The target is a proteinase inhibitor I42 chagasin domain-containing protein from Streptosporangiales.

Target sequence: MKYRTGIAALALASAGLVAGCGPESAVSDYGKVVAGGINRTSEVRVTPGQRFSLAVEENASVGDSWRMGALPDPKVASFISAEYESESSDPEVTGGGGVRYFVFNAKQRGTAVVTVTNCWRCGADRVPADQQSRNSSGDATFRITVE

Starting minibinder: NEAAEKILDKIKEKFGDEENLYVFWADDEKEAKEIKKGIKKYAEELKEEGIPALIVLVYEAGNIKDEDDLDEFLDKIEESLKALQ

In silico complex, binder last:
């Protein structure tokens, strides 16, 4: 069987092509925004083709560091980008918080679970260094239904 | 878009538990451009945190024409994942 409509793949093996330090958003629209948090499970109901974002509060100045776990099945929801919006637009304001957004497009009907993890004041290995770090680290869970 | 779905199925079948593999799907060129920009930003964040990543974007354009091309593509993914370690 021939595949006449080919599929291009972009492979970035080393992530070594870092350009710019500006926090320019890859998207202009976050779609339906659903907030989550540590030890919470949030329901996300969307339709095929709908843009949506999973949002968690993040203040890196006090030690927050959210990272998405495994990406969901792209046939259900395809990840676009991780974005950050600070609470203050003034760059001289430091120590303020903001919101981390994980932006998706819903694809086909189905379900998926996305877990994002805050590793609060963890070291480079992302292992909590002490009991305070363990107590303040944890998962936010989003149950996505595309219907 | 049967070809894209088959490719995604094969990637999931062979690499479904790889934590360093990031797979994206675009339906058209506009969505692909948006995802490519987001991938660049996300890759920068992963690099700053020291996280190895192999990124694969599947969309309607490309050079996978038959089963041999697909097998070669999957082999390149596997080789690239080994190189991250």
């Amino acid at each position: 069987m021939k595949y006449r409509t080919g599929i291009a793949a972009l492979a970035l093996a080393s992530a070594g092509l870092v350009a710019g330090c500006g926090p320019e958003s890859a998207v202009s629209d976050y779609g339906k925004v659903v907030a989550g948090g540590i030890n919470r499970t949030s329901e996300v109901r969307v339709t095929p083709g709908q843009r949506f974002s999973l949002a968690v509060e993040e203040n890196a100045s006090v030690g927050d560091s959210w990272r998405m776990g495994a990406l969901p099945d792209p046939k259900v929801a395809s990840f676009i980008s991780a974005e950050y919006e600070s609470e203050s637009s003034d760059p001289e304001v430091t120590g303020g918080g903001g919101v981390r957004y994980f932006v998706f497009n819903a694809k086909q009907r189905g379900t998926a679970v996305v877990t994002v993890t805050n590793c609060w004041r963890c070291g480079a290995d992302r292992v909590p260094a002490d009991q305070q770090s363990r107590n303040s680290s944890g998962d936010a869970t989003f149950r996505i239904t595309v219907e | 878009n049967e070809a894209a779905e088959k490719i995604l199925d094969k990637i999931k079948e062979k690499f479904g538990d790889e934590e360093n593999l990031y797979v994206f799907w675009a339906d058209d060129e506009k969505e692909a451009k948006e995802i490519k920009k987001g991938i660049k930003k996300y890759a920068e964040e992963l690099k700053e945190e020291g996280i190895p990543a192999l990124i694969v974007l599947v969309y309607e354009a490309g050079n996978i024409k038959d089963e041999d091309d697909l097998d070669e593509f999957l082999d390149k993914i596997e080789e690239s994942l080994k190189a991250l370690q």

All structures and binding effects here are computed; none of these binders has been made or assayed.

## Candidate 1

In p.Glu5Tyr + p.Glu44Arg, the binder replaces Glu5, which contacts target Lys75 and Gln108, and Glu44, which rests against target Val18. The pair is predicted to weaken binding. The binder cannot be placed reliably, so contacts offer no explanation.

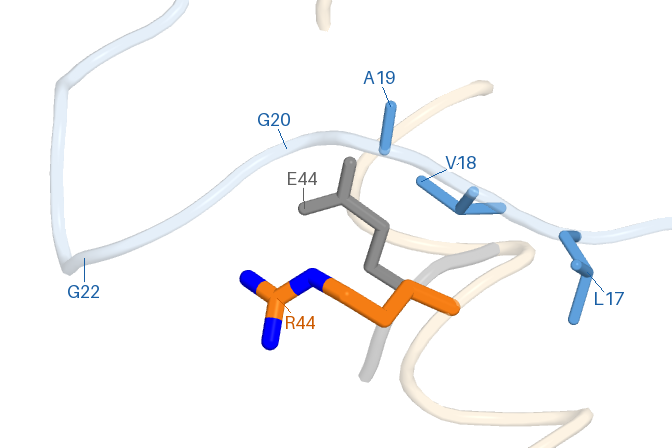
p.Glu44Arg near target Val18, with the old side chain gray, the new one orange and target residues blue. These views use one predicted model apiece and draw its polar contacts as dashes; some don't hold up in repeat predictions, and the text doesn't count them.

## Candidate 2

The changes are p.Glu5Arg + p.Lys37Gly + p.Ile39Pro + p.Tyr42Ser. Besides Glu5, they remove binder helix 2 residues: Lys37 contacts target Ser25 and Ala26, Ile39 grazes target Ile80, and Tyr42 lies against target Phe79 and Ala82. Predicted binding weakens sharply, and no dependable placement emerges. Glycine and proline may destabilize the helix, while serine probably forfeits aromatic packing.

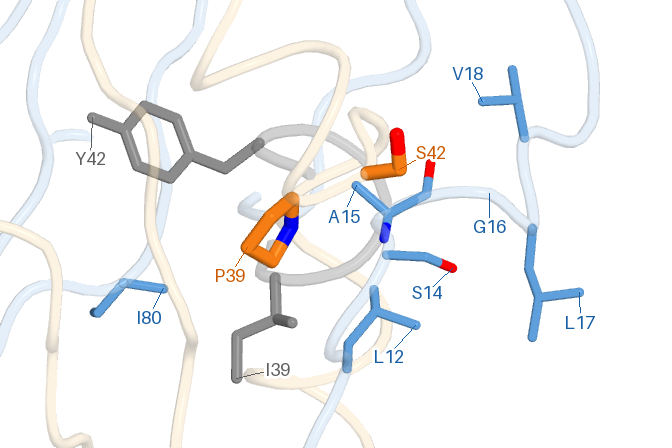
p.Tyr42Ser and p.Ile39Pro overlaid on the earlier pose, with target Leu12, Val18 and Ile80.

## Candidate 3

With p.Glu19Pro + p.Ile55Leu, the binder changes a loop glutamate lacking lasting contacts and a strand 2 isoleucine that touches target Leu12 and pairs backbones with target Ala11. This is predicted to strengthen binding greatly, and both changes are kept. Neither new residue holds a contact, and binder Lys47 loses its packing against target Ala15, so contacts do not explain the gain. Proline might stiffen the loop.

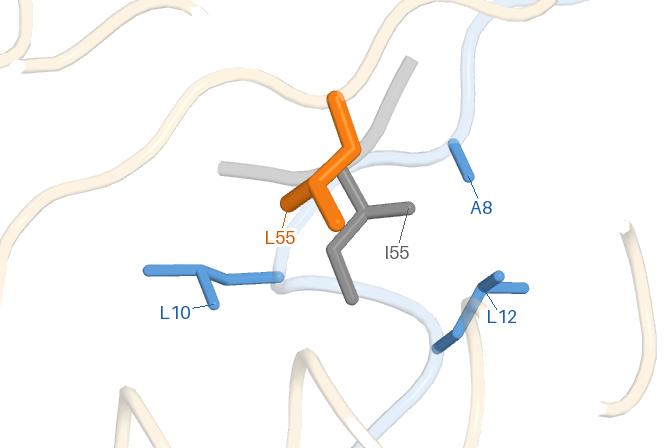
p.Ile55Leu with target Ala8, Leu10 and Leu12.

## Candidate 4

Next, p.Glu44Gln + p.Leu55Glu + p.Glu60Arg + p.Asn63Tyr alters binder residues without persistent contacts. Predicted binding is essentially unchanged from the best design so far, which stays. Gln44 meets target Val18, Glu55 brushes target Leu12, and Arg60 skims target Gly6 and Ile7. These additions may be worth little, or be offset by other costs.

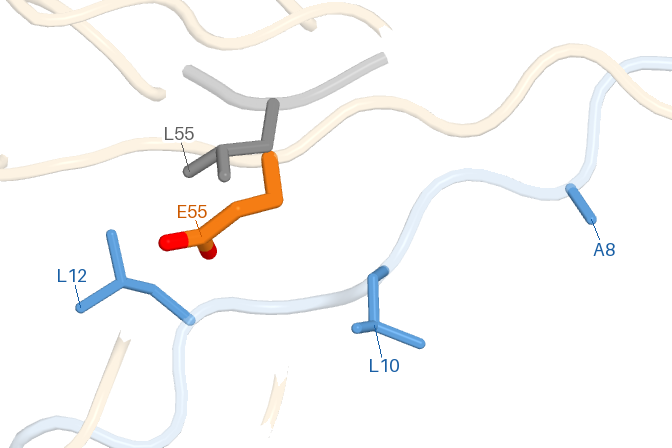
p.Leu55Glu with target Ala8, Leu10 and Leu12.

## Candidate 5

In p.Lys6Glu + p.Asp27Ser + p.Glu34Lys + p.Ile64Phe, only binder Asp27 and Glu34 have regular partners, forming salt bridges with target Lys107 and Arg51 respectively. The set is predicted to weaken binding severely, leaving the pose uncertain. Losing both bridges and putting a positive charge near target Arg51 is a plausible cause.

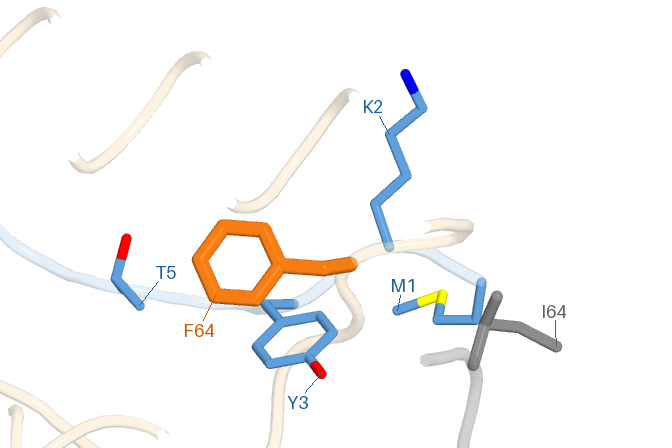
p.Ile64Phe superimposed on the earlier pose, with target Met1, Lys2, Tyr3 and Thr5.

## Candidate 6

The changes p.Lys6Phe + p.Ile7Leu + p.Lys40Phe affect binder helix positions with no consistent target partner. Binding is predicted to weaken. Binder Leu7 now meets target Ile7, and Phe40 meets target Leu12; this added hydrophobic contact leaves the loss unexplained.

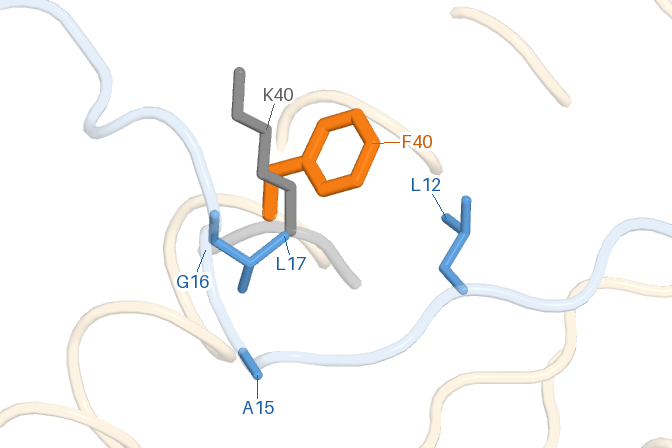
p.Lys40Phe with target Leu12, Ala15 and Leu17.

## Candidate 7

Here p.Glu34Val + p.Ile64Leu + p.Lys65Met replaces the binder's bridge to target Arg51, an unengaged loop isoleucine, and a lysine lying against target Tyr3. Modelled binding weakens greatly. Leu64 and Met65 reach target Arg4 and Ile7 respectively, but Val34 only grazes target Val27, Arg51 and Ile80. As in candidate 5, the missing acid at binder position 34 is a suspect, though it is not isolated.

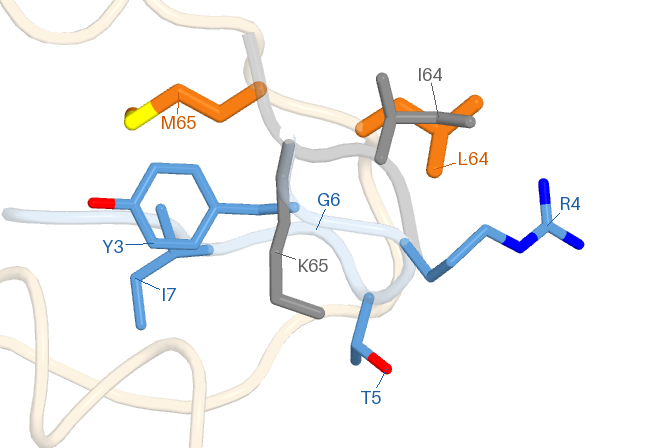
p.Lys65Met and p.Ile64Leu near target Tyr3, Arg4 and Ile7, with the old binder overlaid on the new pose.

## Candidate 8

The pair p.Glu60Pro + p.Ala61Val changes adjacent binder loop residues, neither regularly touching the target. It is predicted to weaken binding. Pro60 brushes target Thr5 and Gly6, and Val61 makes a backbone hydrogen bond with that glycine. Nothing in these contacts accounts for the decline.

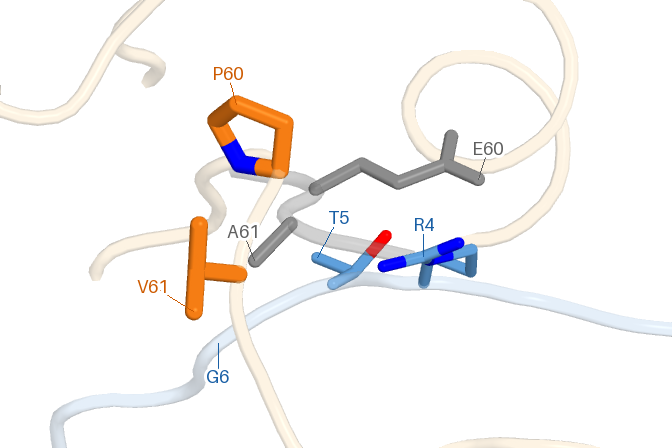
p.Ala61Val and p.Glu60Pro with target Arg4, Thr5 and Gly6.

## Candidate 9

In p.Ala26Pro + p.Ile35Thr + p.Glu60Pro + p.Lys76Trp, the outgoing Ala26 skims target Lys107 and Ile35 rests on target Ile80; the others lack partners. Together the changes are predicted to strengthen binding, and all carry forward.

Pro26 and Thr35 touch the target lightly, while Pro60 and Trp76 remain unengaged. Binder Asp27 gains a hydrogen bond to target Asn105, Glu5 bridges to target Lys75, and Glu31 switches its salt bridge from target Lys107 to Arg51. Pro26 may shape its loop to favor this polar network, but no single change can be credited.

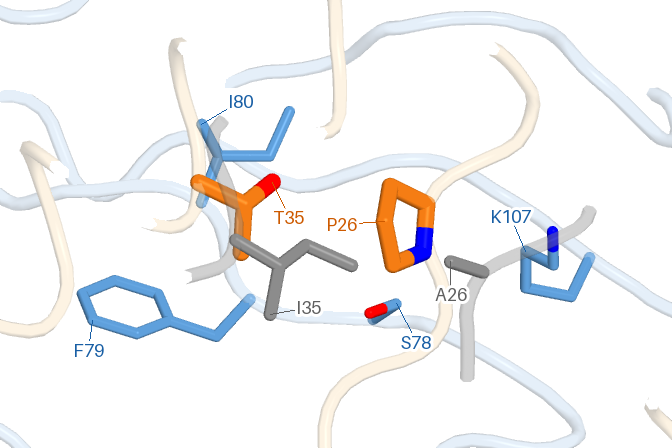
p.Ile35Thr and p.Ala26Pro with target Ser78, Phe79, Ile80 and Lys107.

## Candidate 10

The set is p.Gly38Tyr + p.Lys41Leu + p.Lys47Met + p.Leu55Met. Binder Lys41 bridges to target Glu83 and hydrogen-bonds to the backbone of target Ala82. The others make glancing contacts, Gly38 with target Ala26, Ile80 and Ser81. Binding is predicted to weaken steeply. No reliable pose results; tyrosine may crowd the space that glycine leaves, and leucine cannot replace lysine's polar bonds.

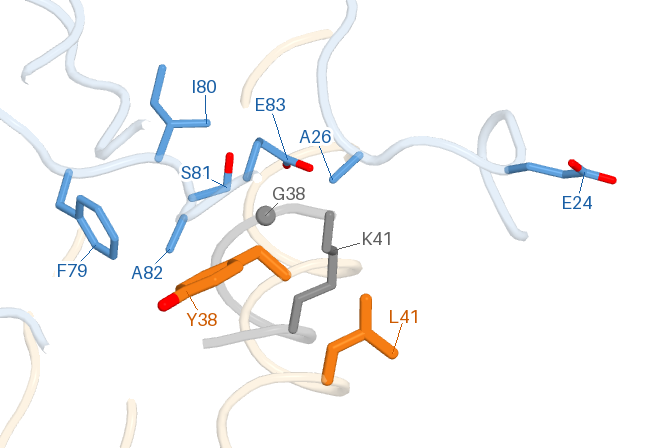
p.Gly38Tyr and p.Lys41Leu with target Ala26, Ile80, Ala82 and Glu83.

## Candidate 11

Before p.Lys47His + p.Ala53Leu + p.Leu54Phe, binder Lys47 grazes target Ala15, Leu54 grazes target Leu12, and Ala53 has no partner. The combination is predicted to weaken binding greatly. His47 hydrogen-bonds to the backbone of target Ser14 and Phe54 meets target Ala9, but the binder shifts, losing Glu5's bridge to target Lys75 and Glu31's packing against target Ile80. A bulkier strand 2 may force that move.

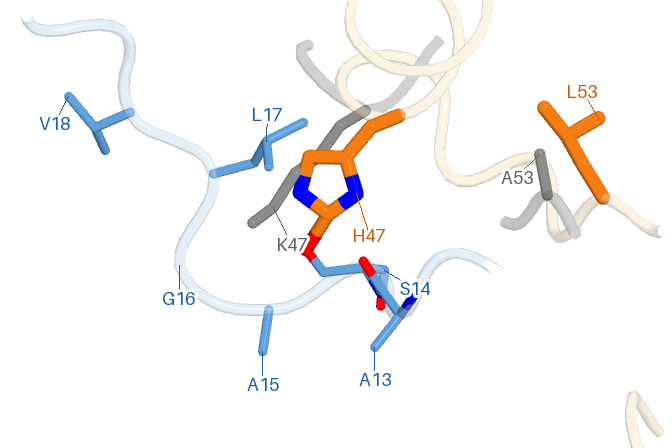
p.Lys47His and p.Ala53Leu with target Ala13 through Val18.

## Candidate 12

Of the binder residues replaced in p.Ile39Ala + p.Leu57Gln + p.Ala61Val, only Ile39 reaches the target, lightly, at Ile80. Predicted binding strengthens, making this the best design so far.

The pose shifts, and Gln57 pairs backbones with target Leu10. Binder Lys36 also meets that leucine, while binder Leu8 and Trp25 settle against target Pro74. Because Gln57 bonds through its main chain, the benefit may reflect better overall seating more than glutamine's own chemistry.

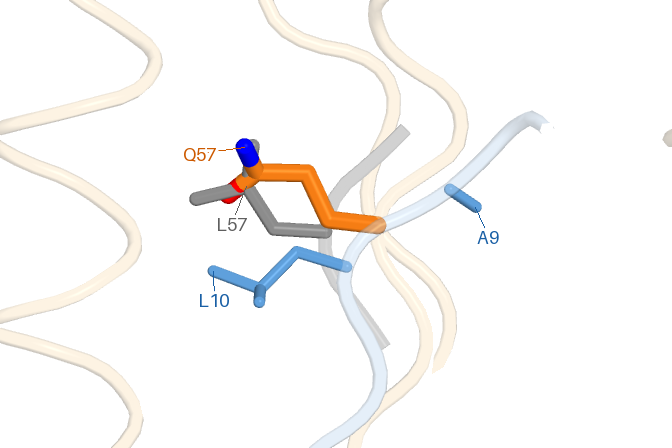
p.Leu57Gln with target Ala9 and Leu10.

## Candidate 13

The changes are p.Glu5Asn + p.Lys41Trp + p.Gln57Trp + p.Trp76Thr. Beforehand, binder Glu5 bonds to target Gln108, Lys41 to target Glu24 and Glu83, and Gln57 to target Leu10, while Trp76 lies against target Arg4 and Ala11. This candidate is predicted to weaken binding.

In a shifted pose, Trp41 nestles among target Met68, Phe79, Ala82 and Phe102. Binder Asn5 and Trp57 preserve their positions' hydrogen bonds, but Thr76 disengages. The new hydrophobic packing may not repay the lost salt bridge and Trp76 contacts.

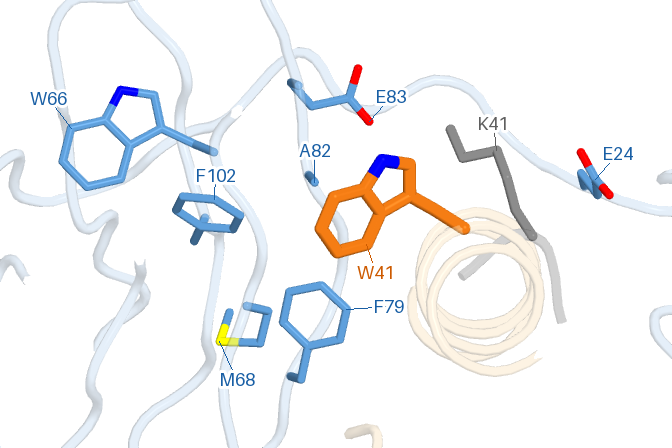
p.Lys41Trp with target Met68, Phe79, Glu83 and Phe102.

## Candidate 14

In p.Glu5Trp + p.Leu55Gln + p.Gln57Leu + p.Phe73His, the outgoing Leu55 and Gln57 pair backbones with target Leu12 and Leu10, Glu5 bonds to target Gln108, and Phe73 touches target Ala9. Binding is predicted to weaken dramatically. Both backbone pairings vanish, although Trp5 lies against target Lys75 and Gln108, and His73 bonds to the backbone of target Thr5. Disrupted strand pairing is a likely contributor.

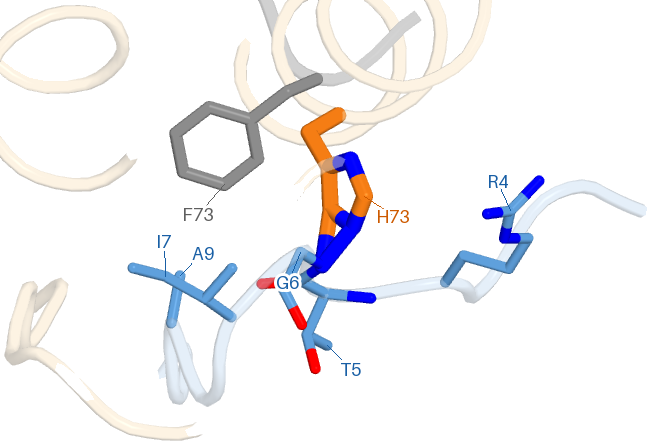
p.Phe73His with target Thr5, Gly6 and Ala9.

## Candidate 15

With p.Leu46Ser + p.Leu54Tyr, the binder replaces leucines that only brush target Arg67 and Leu12 respectively. Computed binding weakens greatly. Ser46 keeps its light contact, Tyr54 meets target Ala9, and the pose moves. The echo of candidate 11 suggests that an aromatic ring at binder position 54 disturbs seating, though serine could also loosen the binder's fold.

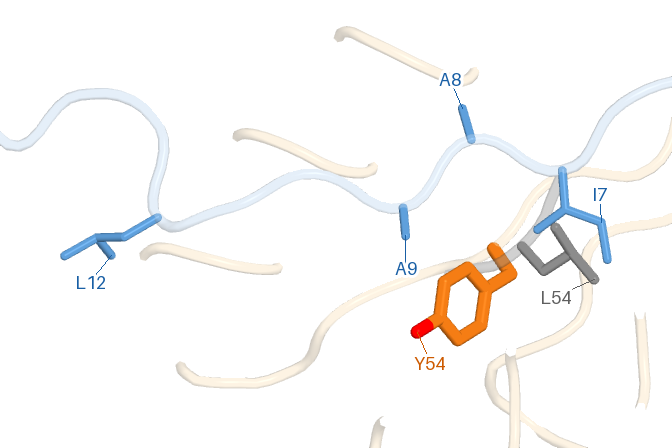
p.Leu54Tyr with target Ile7, Ala8, Ala9 and Leu12.

## Candidate 16

The set is p.Trp25Phe + p.Thr35Leu + p.Ile51Asn + p.Trp76Lys. Binder Trp25 sits against target Pro74, Lys75, Lys107 and Gln108, and Trp76 against target Arg4 and Ala11. Thr35 skims target Phe79 and Ile80, and Ile51 skims target Arg67. The changes are predicted to weaken binding sharply.

Phe25 retains the backbone bonds to target Ser78 and Lys107 but loses target Lys75 and Gln108. Leu35 meets target Ile80, while binder Asn51 and Lys76 find no partners. Losing the broad surfaces of both tryptophans probably contributes.

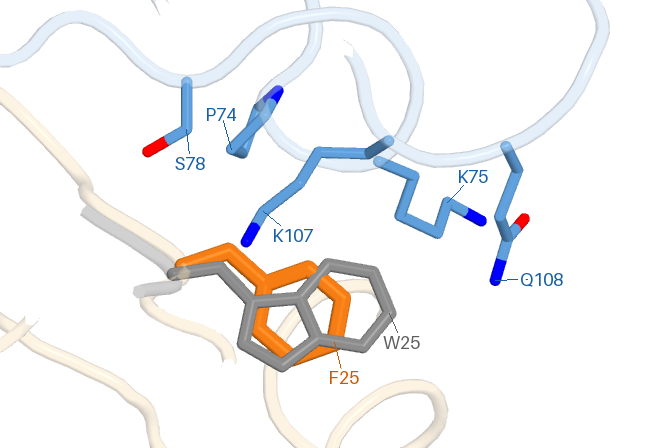
p.Trp25Phe with target Pro74, Lys75, Ser78, Lys107 and Gln108.

## What the predictions favor

Candidate 12 is the best overall. It incorporates the changes from candidates 3 and 9, and is predicted to strengthen binding greatly over the start.

Final sequence: NEAAEKILDKIKEKFGDEPNLYVFWPDDEKEAKETKKGAKKYAEELKEEGIPALLVQVYPVGNIKDEDDLDEFLDWIEESLKALQ

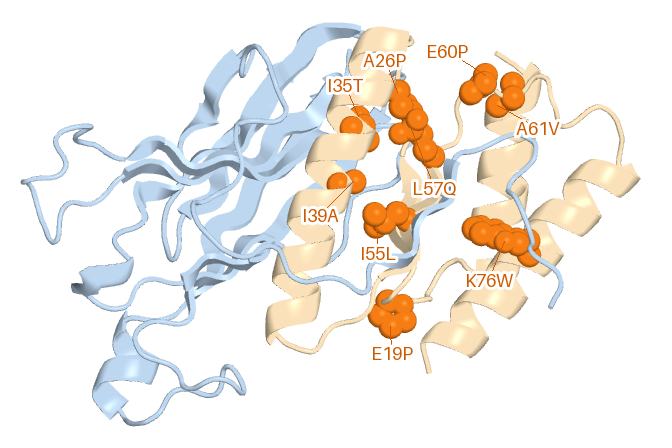
The final complex, with the target pale blue, the binder pale orange and side chains that differ from the start as orange spheres.

The predictions favor a hydrophobic patch on the binder: Trp25 between target Pro74 and Lys107, Leu8 and Val23 against target Pro74, and aromatic Tyr22, Phe24 and Tyr42 across target Leu71 and Phe79. Complementary charges surround it. Binder Asp9, Asp27 and Glu34 face target Lys75, Lys107 and Arg51, while binder Lys12 and Lys41 face target Asp73 and Glu83. Several of these positions are never varied, so their support comes from modelled contacts alone.

Along the target's N-terminal segment, the favored design pairs backbones through binder positions 55 and 57, supported by large aromatics at 73 and 76.

The predictions disfavor binders that lose the charge at 34 or 41, shrink either tryptophan, replace Glu5, or put an aromatic ring at 38 or 54 or proline within helix 2. Each caution rests on combined changes. Extra hydrophobic contact is no guarantee of stronger predicted binding, especially when it displaces a salt bridge.